# Side-chain choices in a minibinder for acyl carrier protein

Bacterial acyl carrier protein is a small protein that holds growing acyl chains during biosynthesis. The site considered here was mostly helical, with exposed hydrophobic side chains bordered by polar and acidic ones.

Target sequence: MTKEKFLEHLEDALQLDYKLSIDANLEDIEEYDSLGLISVIALYNHLFNVNIPGKILRECKNINDLIALIPSEHLES

Starting sequence of the 75-residue minibinder: SPREILEGAMERLRRKLPLFSNTVAKAYGLKLPSEGPPSPDQAAALNKAMPEFFRQQGLDEAADVYQAILRDDAQ

This is the structural model for those sequences.
């Protein structure tokens, strides 16, 4: 999976009506809240069969932090 | 208003629950049907597990909203 494809999945999971920049800060995304994190946990489970704790997701600051949580065997560069 | 904010949060959570229920079921070893609604026993187990799982994830607001949904559905 490419980084660009992951962003598309994240946009859908958070129900955004705009495209995310790879440089985006999560604090600027209103939908990245307690309820939005439910969808992000489910996304990682669905796409990569891993369970990322919500506490770890809340510690993320930007999109690159989320990409770093993708198992390396699933990420294409 | 506070009530409108809560009702909006409940609606947002209801939309996410179908996708998220499988994650909770896997974490708690619960069995859910692949199609159709869960049995009354499965639903009760899920309703008990969901707020606990959300709090374990640090998603306390989601747990509170879920419990509000349960109270609303009981009426």
């Amino acid at each position: 999976m490419t980084k660009e494809k992951f962003l598309e999945h994240l946009e859908d999971a958070l129900q955004l009506d705009y495209k995310l920049s790879i440089d985006a800060n999560l604090e600027d995304i209103e939908e990245y809240d307690s309820l939005g994190l439910i969808s992000v946990i489910a996304l990682y489970n669905h796409l990569f069969n891993v369970n990322i704790p919500g506490k770890i997701l809340r510690e993320c600051k930007n999109i690159n932090d989320l990409i770093a949580l993708i198992p390396s065997e699933h990420l294409e560069s | 208003s506070p009530r409108e904010i809560l009702e909006g949060a409940m609606e947002r959570l209801r939309r996410k629950l179908p996708l998220f229920s499988n994650t909770v079921a896997k974490a708690y070893g619960l069995k859910l049907p692949s199609e159709g609604p869960p049995s009354p026993d499965q639903a009760a187990a899920l309703n008990k597990a969901m707020p606990e799982f959300f709090r374990q994830q640090g998603l306390d607001e989601a747990a509170d909203v879920y419990q509000a949904i349960l109270r609303d559905d009981a009426q």

All structures were predicted by computer, and every outcome reflects an assessment of the modelled interface rather than a measurement. Each variant was built from, and compared with, the best design so far, and its edits were carried forward only where stated.

## 1. Phe54 to Met

Phe54, in binder helix 2, rested against target Ile38 and was changed to Met. Predicted binding was greatly improved, and the edit was kept. Met54 still touched target Ile38, which binder Leu13 now reached too, and binder Thr23 gained a hydrogen bond to target Asn45. A flexible chain probably let the helices settle better than the rigid ring had.

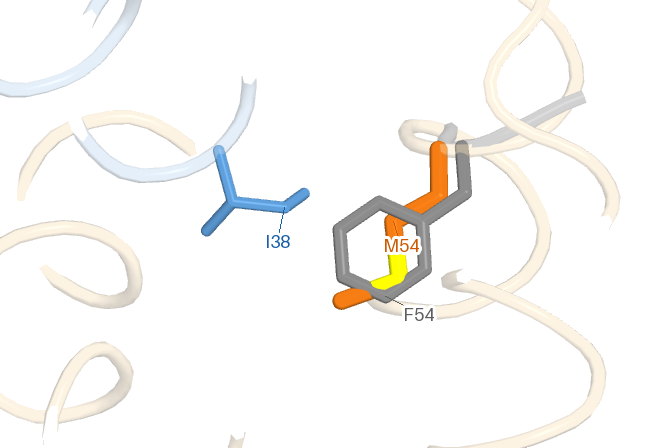
Phe54 to Met beside target Ile38, with the old side chain gray, the new one orange and target residues blue. The close-ups each come from a single predicted structure, whose polar contacts are dashed; a bond that most other predictions lack is treated as absent in the text.

## 2. Phe20 to Ile and Gln57 to Asn

Phe20 in binder helix 1 covered target Ile38, Ile41 and Ala42, while Gln57 in helix 2 touched target Ile41 and hydrogen-bonded to the target backbone at Gly54 and Lys55. With Ile and Asn in their places, predicted binding was essentially unchanged. Ile20 reached only target Ile38, and Asn57 lost the bond to target Lys55. New packing, including binder Phe53 against target Ile38, may have compensated.

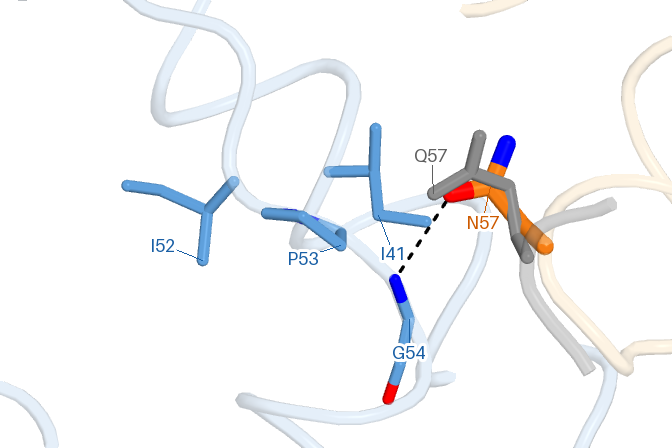
Gln57 to Asn with target Ile41, Ile52, Pro53 and Gly54.

## 3. Arg12 to Pro and Leu13 to Gly

In binder helix 1, Arg12 formed a salt bridge with target Asp33 and contacted target Glu31 and Leu35, while Leu13 lay against target Leu35 and Ile38. Computed binding went down sharply with Pro and Gly, and the binder could not be placed reliably. Both residues tend to destabilize helices, so damage to the fold may have compounded the loss of the original side chains.

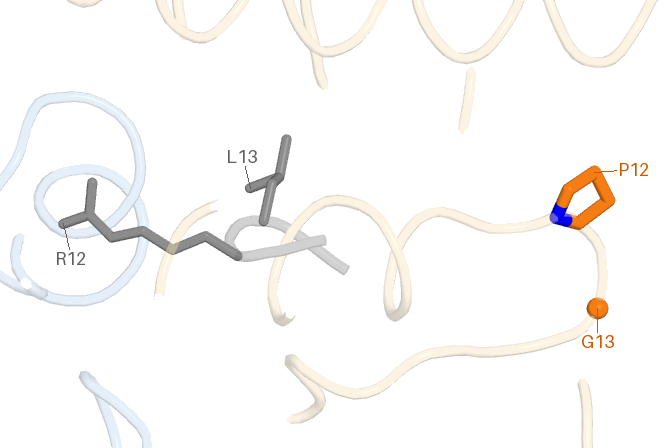
Arg12 to Pro and Leu13 to Gly, with the earlier binder superimposed on the new pose.

## 4. Phe53 to Tyr

Phe53, in binder helix 2, had no consistent contact with the target. Changing it to Tyr left predicted binding about the same. Tyr53 only grazed target Asn51, and binder Gln57 lost its backbone bond to target Lys55. In this setting, the ring apparently lay too far out to matter.

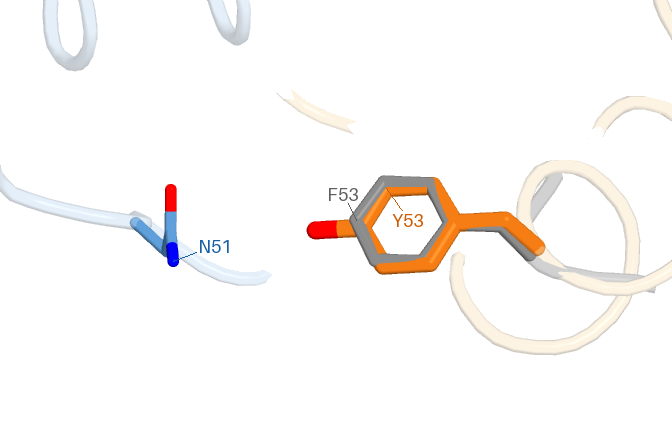
Phe53 to Tyr near target Asn51.

## 5. Leu19 to Arg, Leu59 to Tyr and Glu61 to Phe

Leu19 in binder helix 1 met target Ala42 and His46, Leu59 in a binder loop met target Leu37 and Ile38, and Glu61 in binder helix 3 brushed target Ser34. The three edits greatly reduced predicted binding, leaving no dependable model of the complex. Putting charge or bulk where leucines had packed was a plausible cause, although no single edit could be blamed.

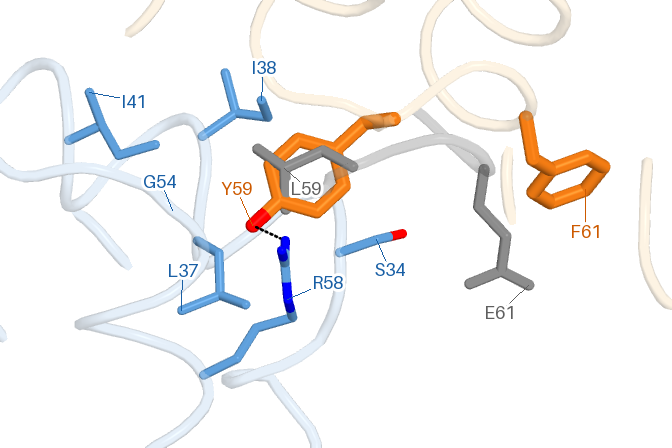
Leu59 to Tyr and Glu61 to Phe with target Ser34, Leu37, Ile38 and nearby residues.

## 6. Ala9 to Arg and Thr23 to Gln

Along binder helix 1, Ala9 scarcely reached target Leu35, and Thr23 touched and hydrogen-bonded to target Asn45. With Arg and Gln there, computed binding went up, and both edits were carried forward. Arg9 packed against target Leu35, while Gln23 stayed against target Asn45 and bonded to target Asn51. Longer reach may have helped at either position.

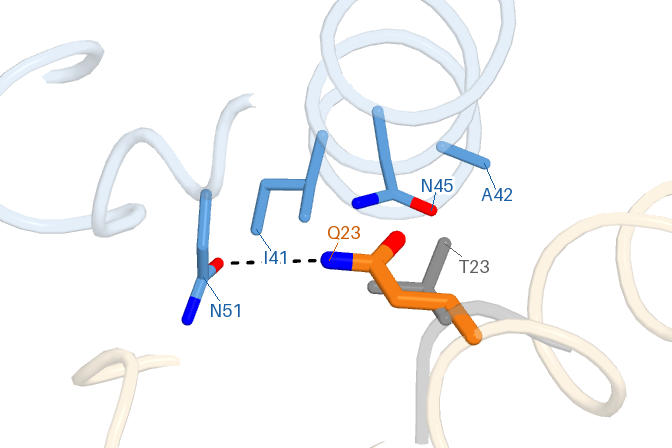
Thr23 to Gln with target Ile41, Ala42, Asn45 and Asn51.

## 7. Arg12 to Met, Phe20 to Asp and Glu61 to Gln

Binder Arg12 paired with target Asp33 and touched target Leu35, binder Phe20 covered target Ile38, Ile41 and Ala42, and binder Glu61 met target Ser34. Predicted binding was severely reduced by the three replacements, and the binder's position became uncertain. Met could not form the salt bridge, and Asp would bring a charge to a hydrophobic patch, so either may have contributed.

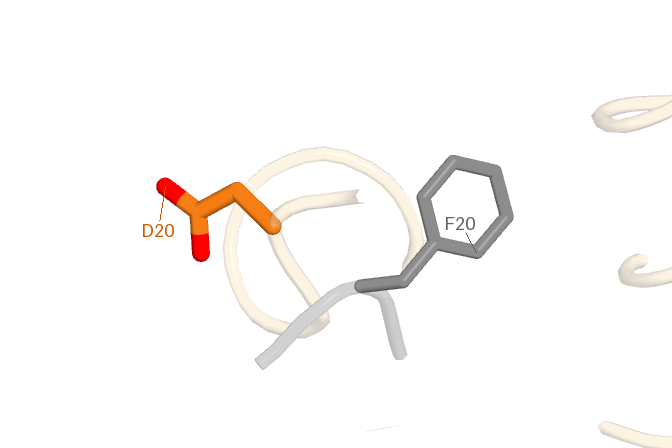
Phe20 to Asp, with the earlier binder overlaid on the new pose.

## 8. Lys16 to Ala, Gln23 to Thr and Gln56 to Glu

Lys16 in binder helix 1 touched target Leu35 and hydrogen-bonded to target Ser39. Binder Gln23 engaged target Asn45 and Asn51, whereas Gln56 in helix 2 had no stable partner. Computed binding held level after the edits. Ala16 still touched target Ser39, Thr23 bonded to target Asn45, and Glu56 remained unengaged. New contacts from binder Arg12 and Arg15 to target Gln15 perhaps offset the missing lysine.

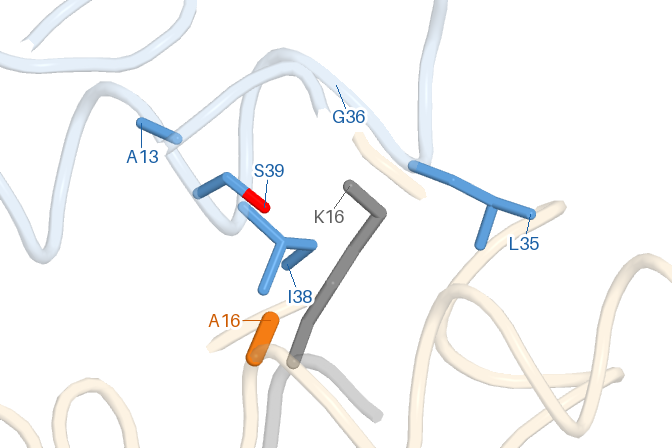
Lys16 to Ala with target Ala13, Leu35, Gly36, Ile38 and Ser39.

## 9. Arg9 to Gln

Binder Arg9, which lay against target Leu35, was replaced by Gln. Predicted binding was effectively unchanged. Gln9 packed against the same leucine, suggesting that this position did not need a positive charge.

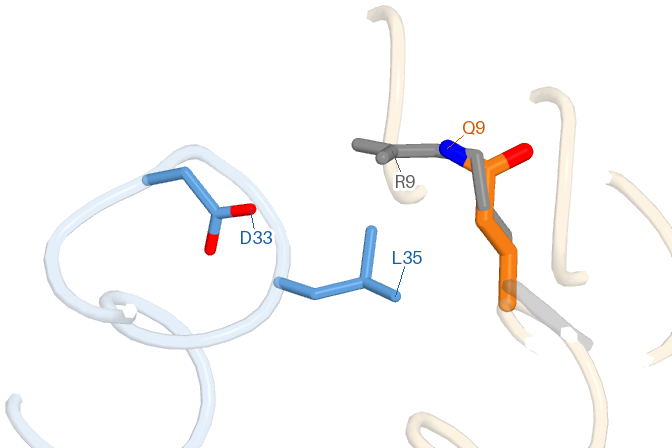
Arg9 to Gln beside target Asp33 and Leu35.

## 10. Arg9 to Leu

The same Arg9, still resting on target Leu35, was next changed to Leu. Computed binding went down. Leu9 preserved that contact, although binder Glu61 no longer touched target Ser34. The contacts did not clearly explain the decline, but a long polar side chain may suit this spot near target Asp33 better than a branched hydrophobic one.

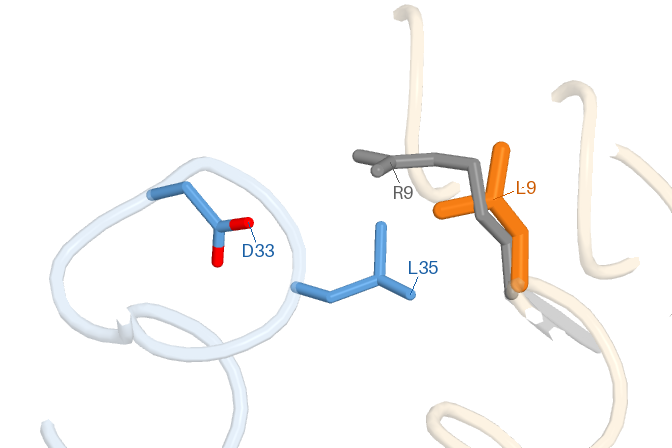
Arg9 to Leu beside target Asp33 and Leu35.

## 11. Gln57 to Val

Binder Gln57 touched target Ile41 and made backbone hydrogen bonds with target Gly54 and Lys55. Substituting Val reduced predicted binding. Val57 lost the bond to target Lys55, binder Phe20 left target Ile41, and binder Ala62 lost its bond to target Ser34. Since Asn had been tolerated in variant 2 without the Lys55 bond, valine's branching next to the backbone was a likelier cause than that loss.

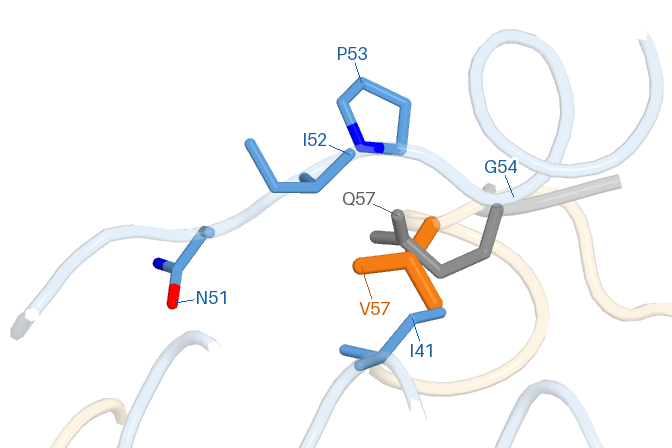
Gln57 to Val with target Ile41 and Asn51 through Gly54.

## 12. Lys16 to Ala and Gln23 to Thr

Binder Lys16 contacted target Leu35 and Ser39, and binder Gln23 contacted target Asn45 and Asn51. Changing them to Ala and Thr made no appreciable difference to predicted binding. Ala16 again met target Ser39, and Thr23 bonded to target Asn45. The resemblance to variant 8 implied that the additional Gln56 to Glu edit there had done little.

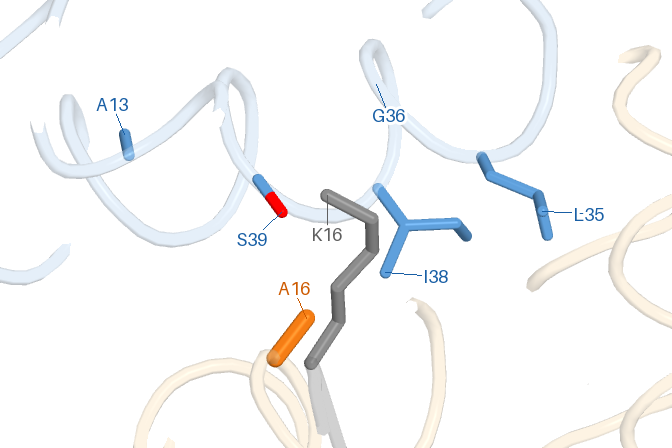
Lys16 to Ala among target Ala13, Leu35, Gly36, Ile38 and Ser39.

## 13. Leu13 to Phe

Binder Leu13 sat against target Leu35 and Ile38 and was enlarged to Phe. Computed binding went down steeply. The ring retained both partners, but binder Arg12 and Lys16 lost their packing against target Leu35, and Lys16 lost its bond to target Ser39. The extra bulk probably displaced its neighbours.

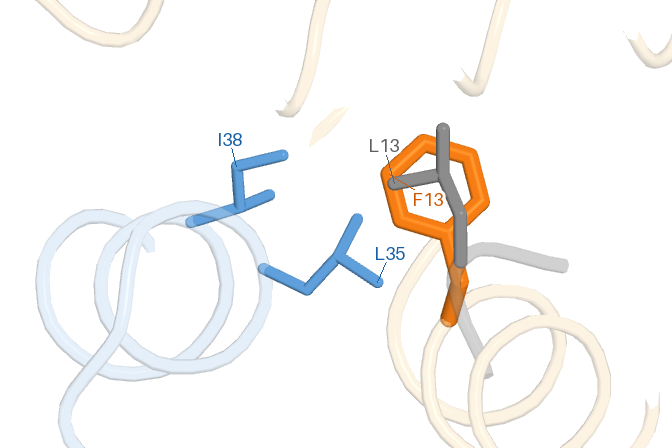
Leu13 to Phe with target Leu35 and Ile38.

## 14. Phe20 to Ile, Gln23 to Thr and Phe53 to Tyr

Binder Phe20 spanned target Ile38, Ile41 and Ala42, binder Gln23 met target Asn45 and Asn51, and binder Phe53 skimmed target Asn51. Predicted binding was improved by the three edits, and this became the best design so far.

Ile20 touched only target Ile38, while Tyr53 moved onto target Ile38 and Ile41, and Thr23 covered target Ala42 and bonded to target Asn45. Binder Lys16 shifted from target Leu35 and Ser39 to target Asp12. Each edit had appeared earlier in a variant with unchanged predicted binding, which suggested cooperation: the smaller Ile20 may have made room for Tyr53.

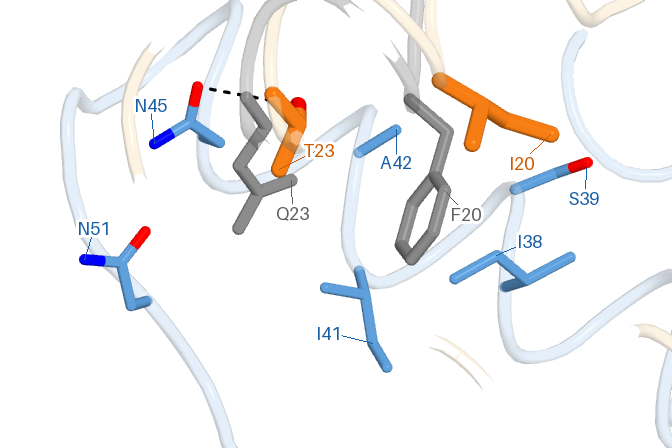
Gln23 to Thr and Phe20 to Ile with target Ile38, Ser39, Ile41, Ala42, Asn45 and Asn51.

## 15. Ile20 to Trp and Tyr53 to Phe

Binder Ile20 and Tyr53 shared target Ile38, with Tyr53 also reaching target Ile41. With Trp and Phe, predicted binding was greatly reduced. Trp20 took over both isoleucines, Phe53 merely brushed target Asn51, and binder Arg15 and Lys16 lost hydrogen bonds to target Gln15 and Asp12, respectively. The large indole may have crowded the interface, although its effect was not separated from the loss of Tyr53.

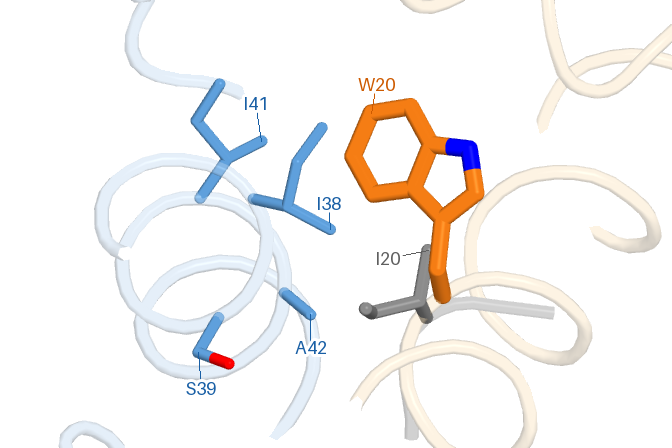
Ile20 to Trp with target Ile38, Ser39, Ile41 and Ala42.

## 16. Leu19 to Lys and Ala62 to Thr

Binder Leu19 lay against target Ala42 and His46, and Ala62 in helix 3 touched target Ser34 and bonded to it through the binder backbone. Computed binding went far down with Lys and Thr. Lys19 formed a salt bridge with target Asp12, which binder Lys16 lost, while Thr62 bonded to the backbone of target Ser34 and met target Leu35 and Ile38. Lost leucine packing, competition between lysines or crowding by threonine could each have been responsible.

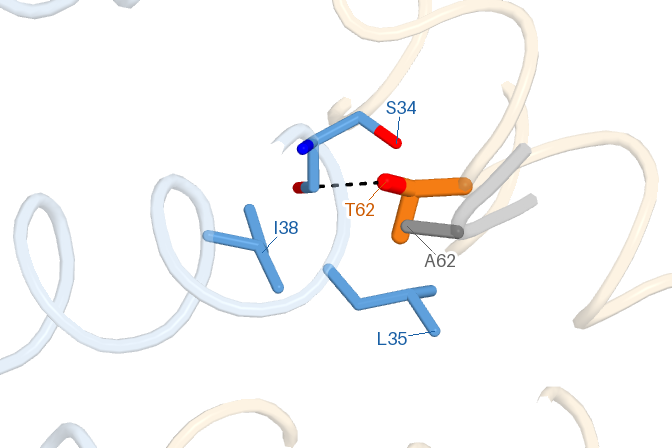
Ala62 to Thr with target Ser34, Leu35 and Ile38.

## 17. Leu59 to Phe

Leu59, in the loop between binder helices 2 and 3, touched target Leu37 and Ile38. Replacing it with Phe strongly reduced predicted binding. Phe59 kept those partners and added target Ser34, Ile41 and Gly54, yet binder Arg12 and Lys16 lost their polar links to target Gln15 and Asp12, respectively. The ring may have acted as a wedge, gaining local contact while shifting helix 1.

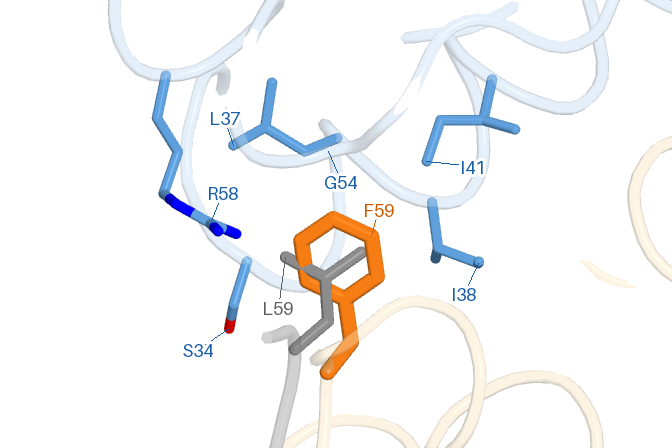
Leu59 to Phe with target Ser34, Leu37, Ile38, Ile41, Gly54 and Arg58.

## What the target wants from a binder

Variant 14 was the best overall, with a confidently modelled interface and predicted binding far above that of the start. It carried Ala9 to Arg, Phe20 to Ile, Phe53 to Tyr and Phe54 to Met, while position 23 had returned to Thr.

Final sequence: SPREILEGRMERLRRKLPLISNTVAKAYGLKLPSEGPPSPDQAAALNKAMPEYMRQQGLDEAADVYQAILRDDAQ

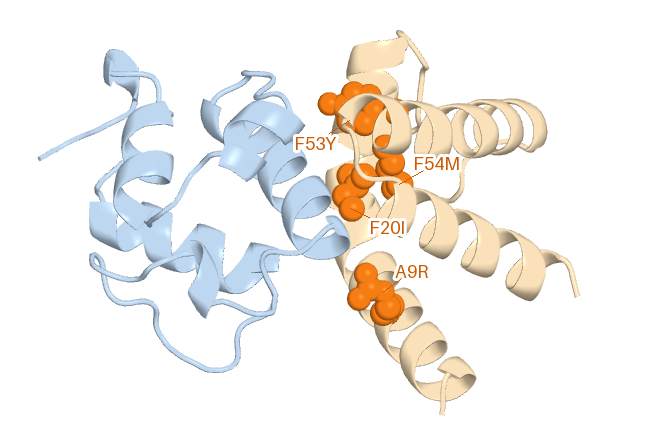
The final complex, with the target pale blue, the binder pale orange and side chains that differ from the start as orange spheres.

The predictions favored a closely fitted hydrophobic cover over target Leu35, Leu37, Ile38, Ile41 and Ala42, supplied by binder Leu13, Leu19, Ile20, Tyr53, Met54 and Leu59. Flexible Met at position 54 gave the clearest individual gain, and Tyr53 joined the cover when accompanied by Ile20 and Thr23.

Around this core, they favored polar binder residues: Arg or Gln at position 9, Arg12 paired with target Asp33, Thr23 and Lys26 bonded to target Asn45, and Gln57 beside target Gly54. Binder Lys16 paired with target Asp12 in the final model, although earlier variants tolerated Ala there.

The predictions argued against Phe at binder positions 13 and 59, Leu at 9 and Val at 57. Less directly, because the edits came in groups, they disfavored helix breakers at 12 and 13, charges at 19 and 20, Trp at 20 and Thr at 62. In general, they favored side chains that fitted without displacing their neighbours over those that simply touched more of the target.